Substitutions in an antibody Fv directed against an XRE-family regulator

The target was a transcriptional regulator with an XRE-family HTH domain from Salinibacter ruber, possibly one domain of the full protein.

Target sequence (residues cited without a prefix): MPNPYDAGDYLSLEELGQLAKRRRREDGETQEDAAAALRVEQSNISRAESGRSNAKDVLFRLIRHYTELDVESEPHYRLVEK

Starting Fv (heavy chain H: and light chain L:, each numbered sequentially): VH: QVQLVQSGAEVKKPGSSVKVSCKASGGNLYELISSWVRQAPGQGLEWMGWIITSSGFTNYAQKFQGRVIITADESSNTAYMELNSLKSEDTAVYYCAKKFGSYRETDYGYIFEMEIIWGQGTMVTVSS VL: DIVLTQTPLSLPVSLGDQASISCRSSQSLENSEGMINFHWYLQKPGQSPKLLIYKVSNRASGVPDRFSGSGSGTDFTLKISRVEAEDLGVYFCSQKKGLRPVTFGAGTKLELK

Predicted starting complex, target first:
């Protein structure tokens, strides 16, 4: 099975949210614990773990807090039919 | 392998202060919480406080509130515990302990492992 | 503060015996998402404590399978199926629940009869 988090992987916001949630729970911490640790409201943790675009900053902080990784954003361009 | 190396033993006079360092090295683990625990000679473990290194958020045991300051320097992977207004009953071995997580590869995938690693201890002796 | 009460405080054994150590919490250690941050440590003479079991029942790296942890709510047990000489020392339970203070049990000394 693949490493659940590997440097160089590209993840959607939803996938980053699931990673953050899994790692937080593996450490035995609740969303309330994470909210206190990052000094944000618990609702912001919930939005971040759901992959909401308006909570990207909190999501990146969760990844840095609960993993050995950081997040680097890169633009992507998608080809579409005319 | 992750190792925690603490500063050396200290002999202090009552009323003075001590600051013990704890540096993490090795491995590719992530650090979540740094805790400080002491053990008086022949006694059990007594938690002093912890710090979340990413935010600087601290929590101190009530017994030490107002006398202890725990800090961390992320850039050097070093945490510090300062205990002020020392008394003879503060004579103890002081430990740092850090919680890390990692994944270990097996033939059938990855297994999450929590590690809690303790420093070697720092003897602090308070005597006149 | 959450009080952890270990029993017994001293446990004399012969090598090859089964050993059982209890730790009871003054209140439930289950957090709002159903997780329990309860751990067991072994401290051998002259050494720092070492993690044996984390989150009730998970063996730390390198811990032999003769060690097992179980429990829920307020009652937790560490068992050693066949005591070996290297298992002698003082066992501590610990807990963390949310942002509350971390606490330890008083310790159980596993020693030869």
């Amino acid at each position: 099975m693949p490493n659940p988090y590997d440097a160089g992987d590209y993840l959607s916001l939803e996938e980053l949210g699931q990673l953050a949630k899994r790692r937080r729970r593996e450490d035995g911490e609740t969303q309330e614990d994470a909210a206190a640790a990052l000094r944000v409201e618990q609702s912001n943790i919930s939005r971040a773990e759901s992959g909401r675009s308006n909570a990207k900053d909190v999501l990146f902080r969760l990844i840095r807090h609960y993993t050995e990784l950081d997040v680097e954003s890169e633009p992507h361009y998608r080809l579409v039919e005319k | 392998q992750v190792q925690l190396v603490q500063s050396g033993a200290e002999v202090k006079k009552p009323g003075s202060s001590v600051k013990v360092s704890c540096k993490a090295s090795g491995g590719n683990l992530y650090e979540l919480i740094s805790s400080w625990v002491r053990q008086a000679p022949g006694q059990g473990l007594e938690w002093m406080g912890w710090i979340i290194t990413s935010s600087g958020f601290t929590n101190y045991a009530q017994k030490f509130q107002g006398r202890v300051i725990i800090t961390a320097d992320e850039s050097s992977n070093t945490a510090y515990m300062e205990l002020n207004s020392l008394k003879s009953e503060d004579t103890a071995v002081y430990y740092c302990a850090k919680k890390f997580g990692s994944y270990r590869e097996t033939d059938y995938g990855y297994i999450f492992e929590m590690e809690i690693i303790w420093g070697q201890g720092t003897m602090v002796t308070v005597s006149s | 503060d959450i009080v952890l009460t270990q029993t017994p405080l001293s446990l004399p054994v012969s090598l090859g015996d089964q050993a059982s150590i209890s730790c009871r919490s003054s209140q439930s250690l289950e957090n709002s998402e159903g997780m329990i941050n309860f751990h067991w440590y072994l401290q051998k003479p002259g050494q720092s404590p070492k993690l044996l079991i984390y989150k009730v029942s998970n063996r730390a790296s390198g811990v032999p399978d003769r060690f097992s942890g179980s429990g829920s709510g307020t009652d937790f047990t560490l068992k050693i199926s066949r005591v070996e000489a290297e298992d002698l020392g003082v066992y501590f339970c610990s807990q963390k629940k949310g942002l509350r203070p971390v606490t330890f049990g008083a310790g159980t000394k596993l020693e030869l009869k």

All structures and all changes in binding described here were computed, not measured.

Step 1. H:S55D/L:M35Q was predicted to be strongly deleterious relative to the starting design, which remained the current lead. H:S55 in CDR-H2 had hydrogen-bonded to the backbone of A37, and L:M35 in CDR-L1 had lain against R25, G28, E29 and T30. The variant could not be placed reliably on the target. A carboxylate near a backbone carbonyl or the loss of methionine's nonpolar surface could each be costly, but the two were not separated.

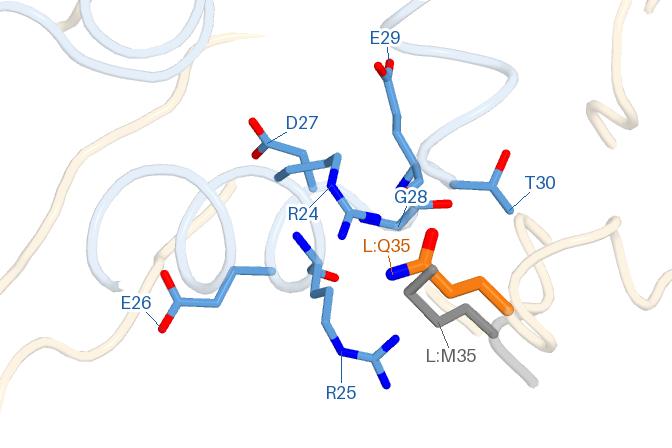
L:M35Q near target R25 and G28 to T30, with the variant overlaid on the earlier pose, the old side chain gray, the new one orange and target residues blue. In every panel, a dashed line is a polar contact in that particular model; some don't hold up in repeat predictions, and the text doesn't count them.

Step 2. The CDR-H2 pair H:S55T/H:F57N was predicted to be neutral and was not kept. H:T55 lost the serine's hydrogen bond and only grazed A37, L38 and R61. H:N57 hydrogen-bonded to R39 and the A36 backbone, both of which the phenylalanine had merely brushed, while H:L32 drew away from D27 and H65. Gains and losses may have cancelled.

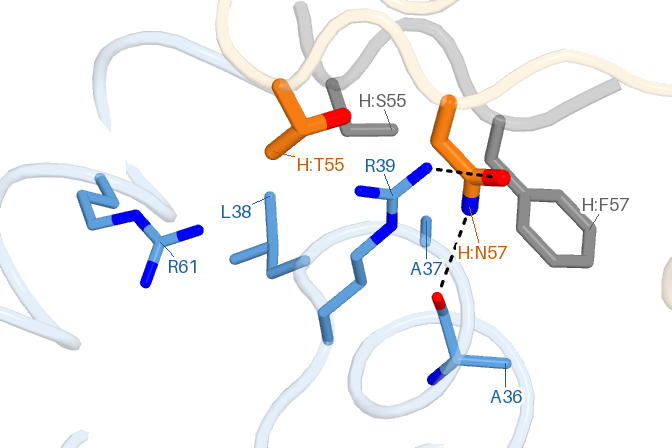
H:S55T and H:F57N with target A36 to R39 and R61.

Step 3. H:Y30L/H:G56E was also neutral in the prediction, leaving the current lead unchanged. H:Y30 in CDR-H1 had hydrogen-bonded to D27 and rested against R23 and Y66 to E68, whereas leucine made no lasting contact. H:L32 lost its packing too. In exchange, the H:E56 backbone in CDR-H2 hydrogen-bonded to R39, and H:E31, H:S55 and H:Y103 met R64, R39 and M1, respectively. The tyrosine's many contacts thus appeared replaceable.

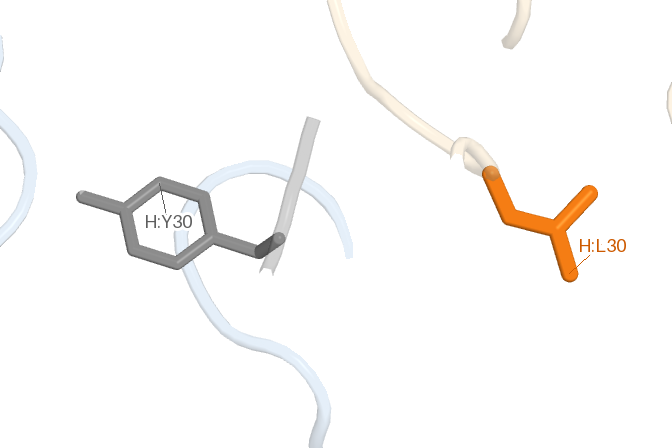
H:Y30L, with the earlier binder overlaid on the new pose and no target residue near enough to be drawn.

Step 4. L:N31Y was predicted to be strongly deleterious on its own and was discarded. This CDR-L1 asparagine had hydrogen-bonded to the G28 backbone and sat against T30, and no dependable pose was obtained with tyrosine. A short amide suits the exposed main chain of a glycine-containing loop, and the ring was probably too large to preserve that close approach.

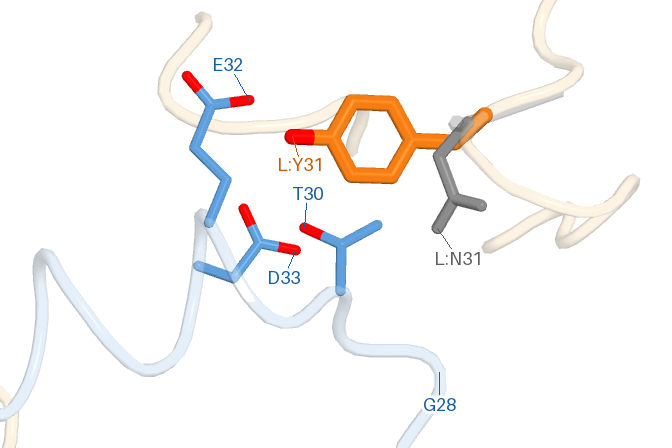
L:N31Y near target G28, T30, E32 and D33, with the variant overlaid on the earlier pose.

Step 5. For H:L32N/H:Y103F the predicted effect was neutral, and neither substitution was retained. H:L32 in CDR-H1 had nestled against D27, H65 and Y66, while asparagine only skimmed D27 and H65. In CDR-H3, H:F103 kept the ring's contacts with P4 and R23 and traded Y5 for R22, but lacked the hydroxyl that had bonded to E26. Neither that bond nor the leucine's packing seemed essential.

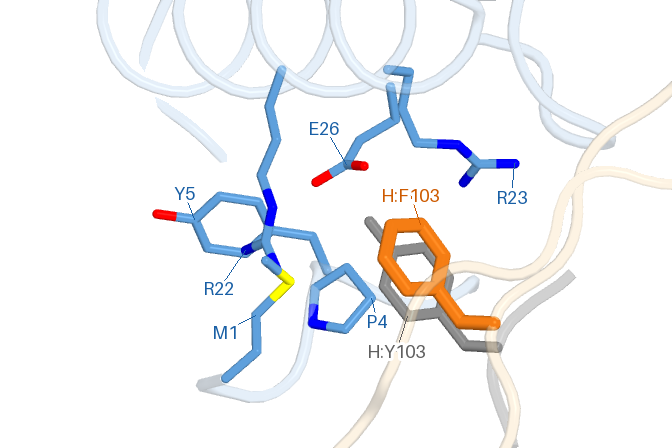
H:Y103F with target P4, Y5, R22, R23 and E26.

Step 6. A strongly deleterious effect was predicted for L:S32I/L:E33H in CDR-L1, and the pair was dropped. L:S32 had scarcely reached T30, but L:E33 had formed salt bridges with R24 and R25, lain against T30 and hydrogen-bonded to the Q31 backbone. The variant's binding mode was unresolved. Removing the negative charge beside these arginines was the likelier cause, although the bulkier isoleucine may have contributed.

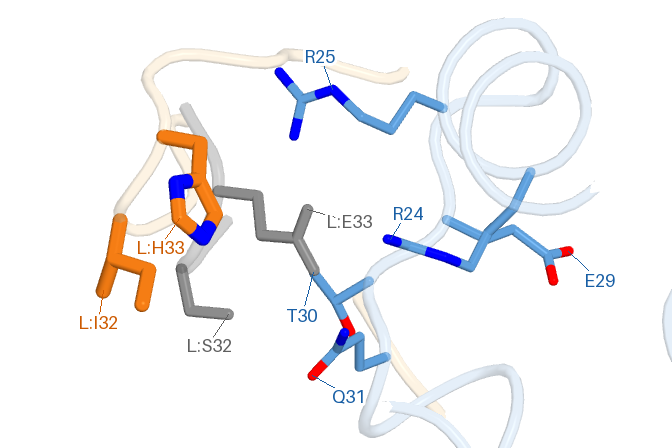
L:S32I and L:E33H near target R24, R25 and E29 to Q31, with the variant overlaid on the earlier pose.

Step 7. L:K96N in CDR-L3 was predicted to be strongly deleterious and was rejected. The lysine had made only marginal contact with E29, yet the variant had no reliable pose. The contacts did not explain so large an effect. Longer-range attraction to the acidic target surface, or support for the binder's own loops, may have been lost.

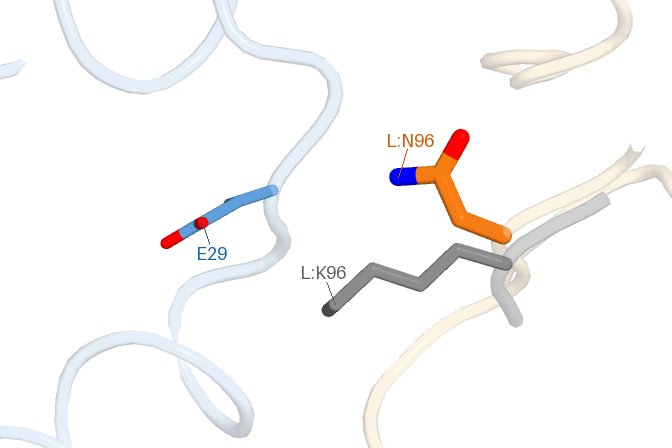
L:K96N with target E29.

Step 8. H:S55V/L:E33Y left the current lead in place, as it was predicted to be strongly deleterious. Valine lacks the hydroxyl with which H:S55 had bonded to the A37 backbone, and tyrosine cannot reproduce the salt bridges of L:E33 with R24 and R25. No trustworthy complex emerged. Since similarly shaped threonine had been tolerated at H:55 in step 2, and step 6 had also removed L:E33, suspicion fell mainly on the lost glutamate.

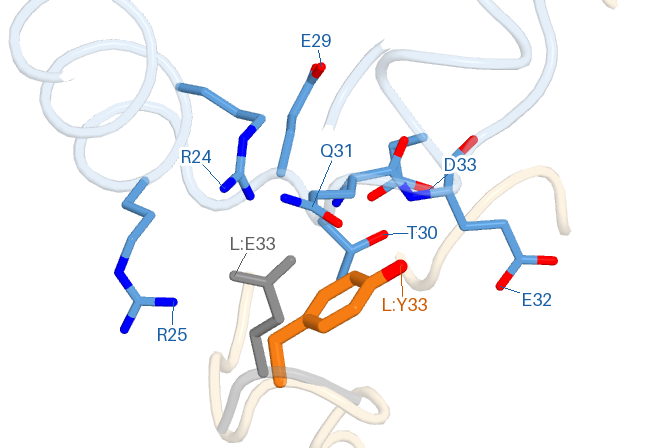
L:E33Y near target R24, R25 and E29 to D33, with the variant overlaid on the earlier pose.

Step 9. H:F112E/L:N31Y was likewise predicted to be strongly deleterious and was set aside. H:F112 in CDR-H3 had rested on E26, where a glutamate would bring like charges together, and L:N31Y again removed the amide that bonded to G28. The pose was uncertain. Because L:N31Y alone had been as damaging in step 4, nothing could be concluded about H:F112E.

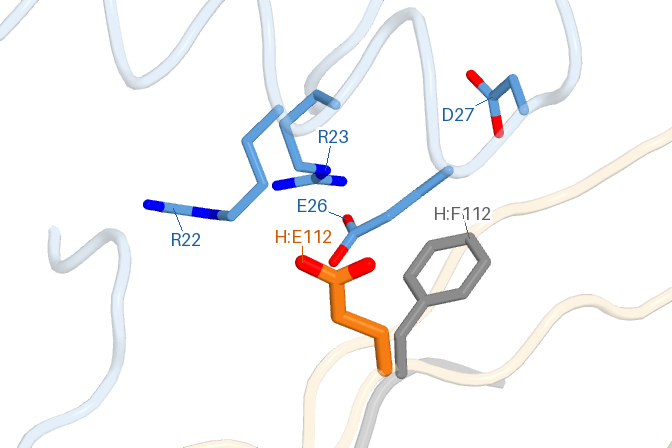
H:F112E near target R22, R23, E26 and D27, with the variant overlaid on the earlier pose.

Step 10. H:I52R in CDR-H2 was predicted to be beneficial, and the variant became the current lead. Isoleucine had contacted only A37. Arginine formed salt bridges with D27 and E29, hydrogen-bonded to H65 and lay along H65 and Y66. Around it, H:S54 bonded to the H65 backbone, H:S55 bonded to H65 and H:K99 paired with D27, while H:Y30 lost its bond to D27 and H:L32 left H65 and Y66. The long cationic side chain probably helped by reaching carboxylates that isoleucine could not engage.

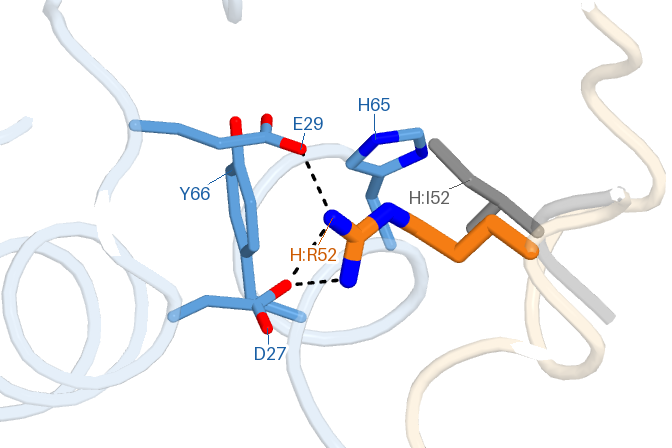
H:I52R with target D27, E29, H65 and Y66, the earlier binder overlaid on the new pose.

Step 11. Against this new lead, H:Y30D was predicted to be neutral and was not adopted. The tyrosine now bonded to the T67 backbone and lay against T67 and E68, whereas aspartate only grazed R23. As in step 3, the ring could be removed without evident cost, suggesting that its contacts contributed little.

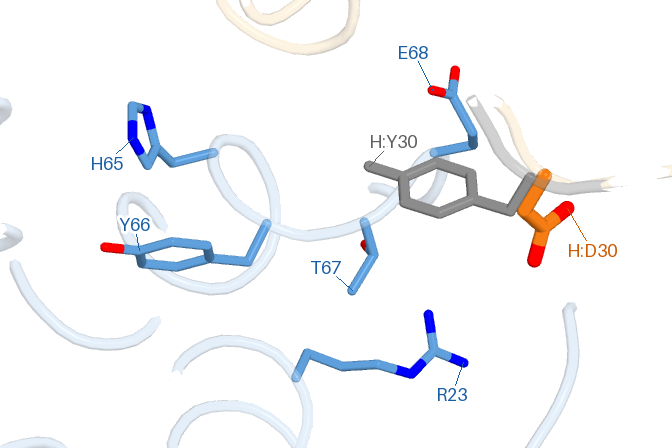
H:Y30D with target R23 and H65 to E68.

Step 12. A neutral result was predicted for H:Y108F in CDR-H3, so the tyrosine stayed. Its main chain had hydrogen-bonded to that of M1, which H:F108 hardly reached. The hydroxyl had no recognized partner on the target, and a bond to a presumably mobile chain terminus may be worth little.

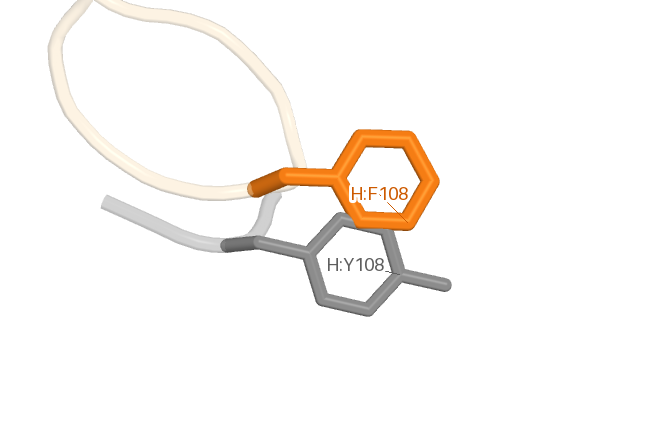
H:Y108F, with no target residue near enough to be drawn.

Step 13. H:S54R/L:K96R was predicted to be beneficial, and both substitutions entered the current lead. H:S54 in CDR-H2 had bonded to the backbone of R64 and H65. Arginine extended along R64 and E68, bonded to the backbone of T67, E68 and L69 and formed a salt bridge with D70, despite the nearby positive charge of R64. L:K96 had by now paired with E29; L:R96 kept that bridge and added D27 through both its carboxylate and its backbone. H:L32 gained contact with T67, while H:K99 lost its bond to the D27 backbone and H:Y103 left E26. Guanidinium groups can engage several oxygens at once, which plausibly suited both sites, but their contributions were not isolated.

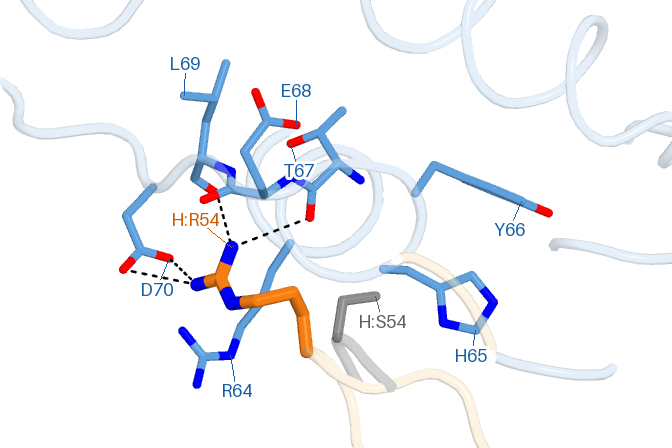
H:S54R with target R64 to D70.

Step 14. H:F57Y was neutral by prediction and was not carried forward. The CDR-H2 ring lay against A37 and H65 both before and after the substitution, and the added hydroxyl found no hydrogen-bonding partner on the target.

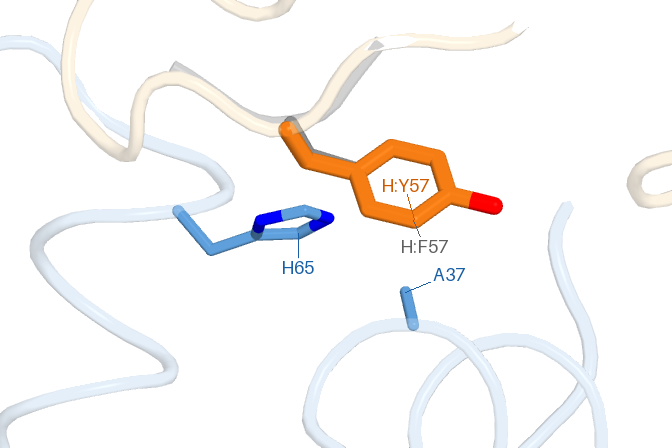
H:F57Y with target A37 and H65.

Step 15. H:R54S/H:Y103L was predicted to be deleterious, and the current lead stood. Serine returned to the backbone of R64 and H65, forfeiting the arginine's bonds to T67 through L69 and its bridge to D70. H:L103 retained P4 but lost the tyrosine's packing and hydrogen bond with R23, and H:L32 left T67. The result was consistent with a useful role for H:R54, although loss of the aromatic ring could also have accounted for it.

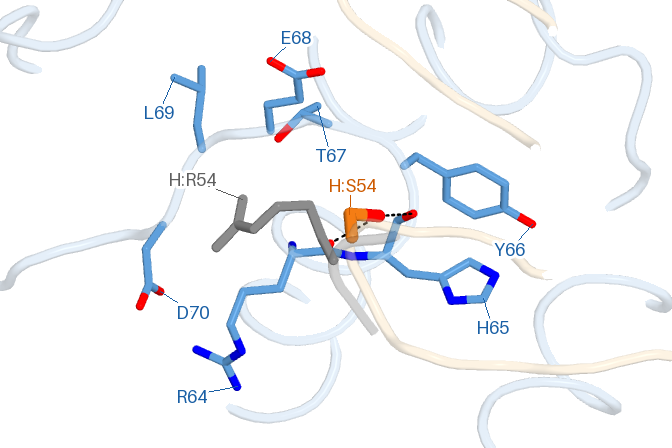
H:R54S with target R64 to D70.

Step 16. The prediction for H:F112L/L:S32N was neutral, and neither was kept. Leucine rested on E26 as phenylalanine had, suggesting that nonpolar bulk was sufficient there. L:N32 stayed at the margin, brushing T30 and E32, where serine had brushed T30. Elsewhere, L:N37 gained a bond to the D27 backbone and L:R96 lost its salt bridge with D27.

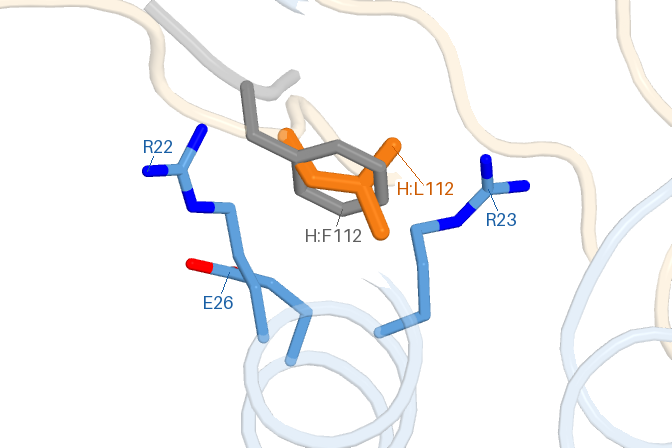
H:F112L with target R22, R23 and E26.

Step 17. H:L32R/L:L99Y was predicted to be beneficial and became the current lead. H:L32 had been touching T67; arginine instead formed salt bridges with E26 and D27, although it also approached the like-charged R23. In CDR-L3, L:L99 had contacted only A36, whereas tyrosine lay across E29, D33 and A37 and hydrogen-bonded to E29 and the D33 backbone. H:Y103 regained E26, H:K99 exchanged its D27 salt bridge for a backbone bond, and H:R54 moved from the charge of R64 and lost its backbone bond there. Better charge pairing and the broader, hydrogen-bonding ring could each have supplied the gain.

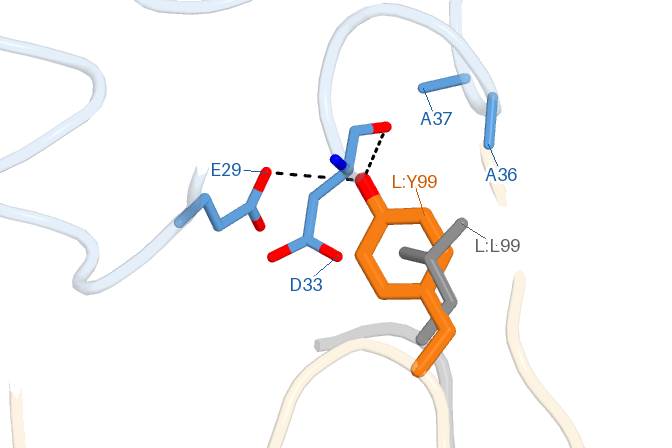
L:L99Y with target E29, D33, A36 and A37.

Step 18. H:F112R was predicted to be deleterious and was not retained. Phenylalanine had lain against E26, but arginine hardly reached it and formed no salt bridge. H:Y103 lost its packing on E26 and L:Y99 its packing on E29, while H:K99 switched back to a salt bridge with D27. Given the tolerance of leucine in step 16, this position seemed to prefer a nonpolar side chain, perhaps because H:R32 already paired with E26.

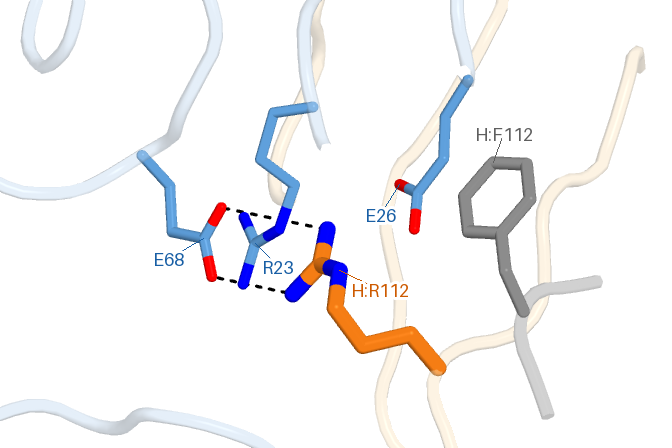
H:F112R with target R23, E26 and E68, the earlier binder overlaid on the new pose.

The best design overall was that of step 17, carrying H:L32R/H:I52R/H:S54R/L:K96R/L:L99Y. Its interface was modelled with confidence, and its predicted binding was far better than that of the starting design.

Final Fv: VH: QVQLVQSGAEVKKPGSSVKVSCKASGGNLYERISSWVRQAPGQGLEWMGWIRTRSGFTNYAQKFQGRVIITADESSNTAYMELNSLKSEDTAVYYCAKKFGSYRETDYGYIFEMEIIWGQGTMVTVSS VL: DIVLTQTPLSLPVSLGDQASISCRSSQSLENSEGMINFHWYLQKPGQSPKLLIYKVSNRASGVPDRFSGSGSGTDFTLKISRVEAEDLGVYFCSQRKGYRPVTFGAGTKLELK

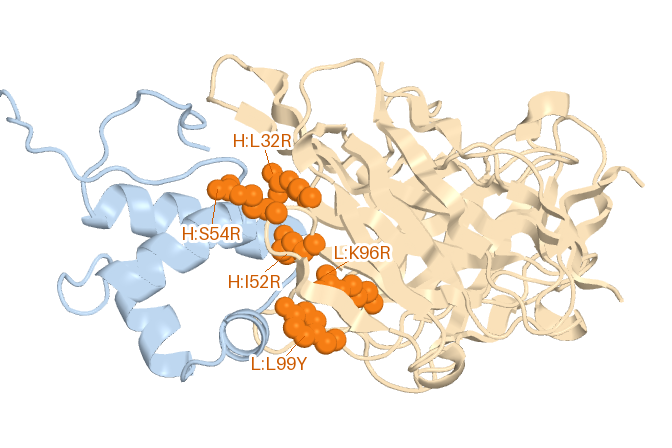
The whole final complex, with the target pale blue, the binder pale orange and side chains that differ from the start as orange spheres.

Overall, the predictions favored a binder that gripped the target from R24 to T30 and supplied positive charge to its acidic residues. Arginine at H:52, bridging D27 and E29 beside H65 and Y66, was the only gain traced to a single substitution. The others came in pairs: arginines at H:54, for the T67 to D70 loop, and L:96, for E29; then arginine at H:32, for E26 and D27, with tyrosine at L:99, across E29, D33 and A37. On CDR-L1, the predictions favored keeping the small amide of L:N31 against the G28 backbone and, on evidence from paired substitutions, the carboxylate of L:E33 at R24 and R25 and possibly the nonpolar L:M35. H:112 was best left nonpolar against E26, and an aromatic ring at H:103 may have helped beside P4. H:30, H:57 and H:108 tolerated the substitutions tried without predicted gain. The changes to avoid were a bulky ring at L:31, loss of the positive side chain at L:96, probably loss of the acid at L:33, and arginine at H:112, where a neighboring carboxylate was not enough to make a positive charge useful.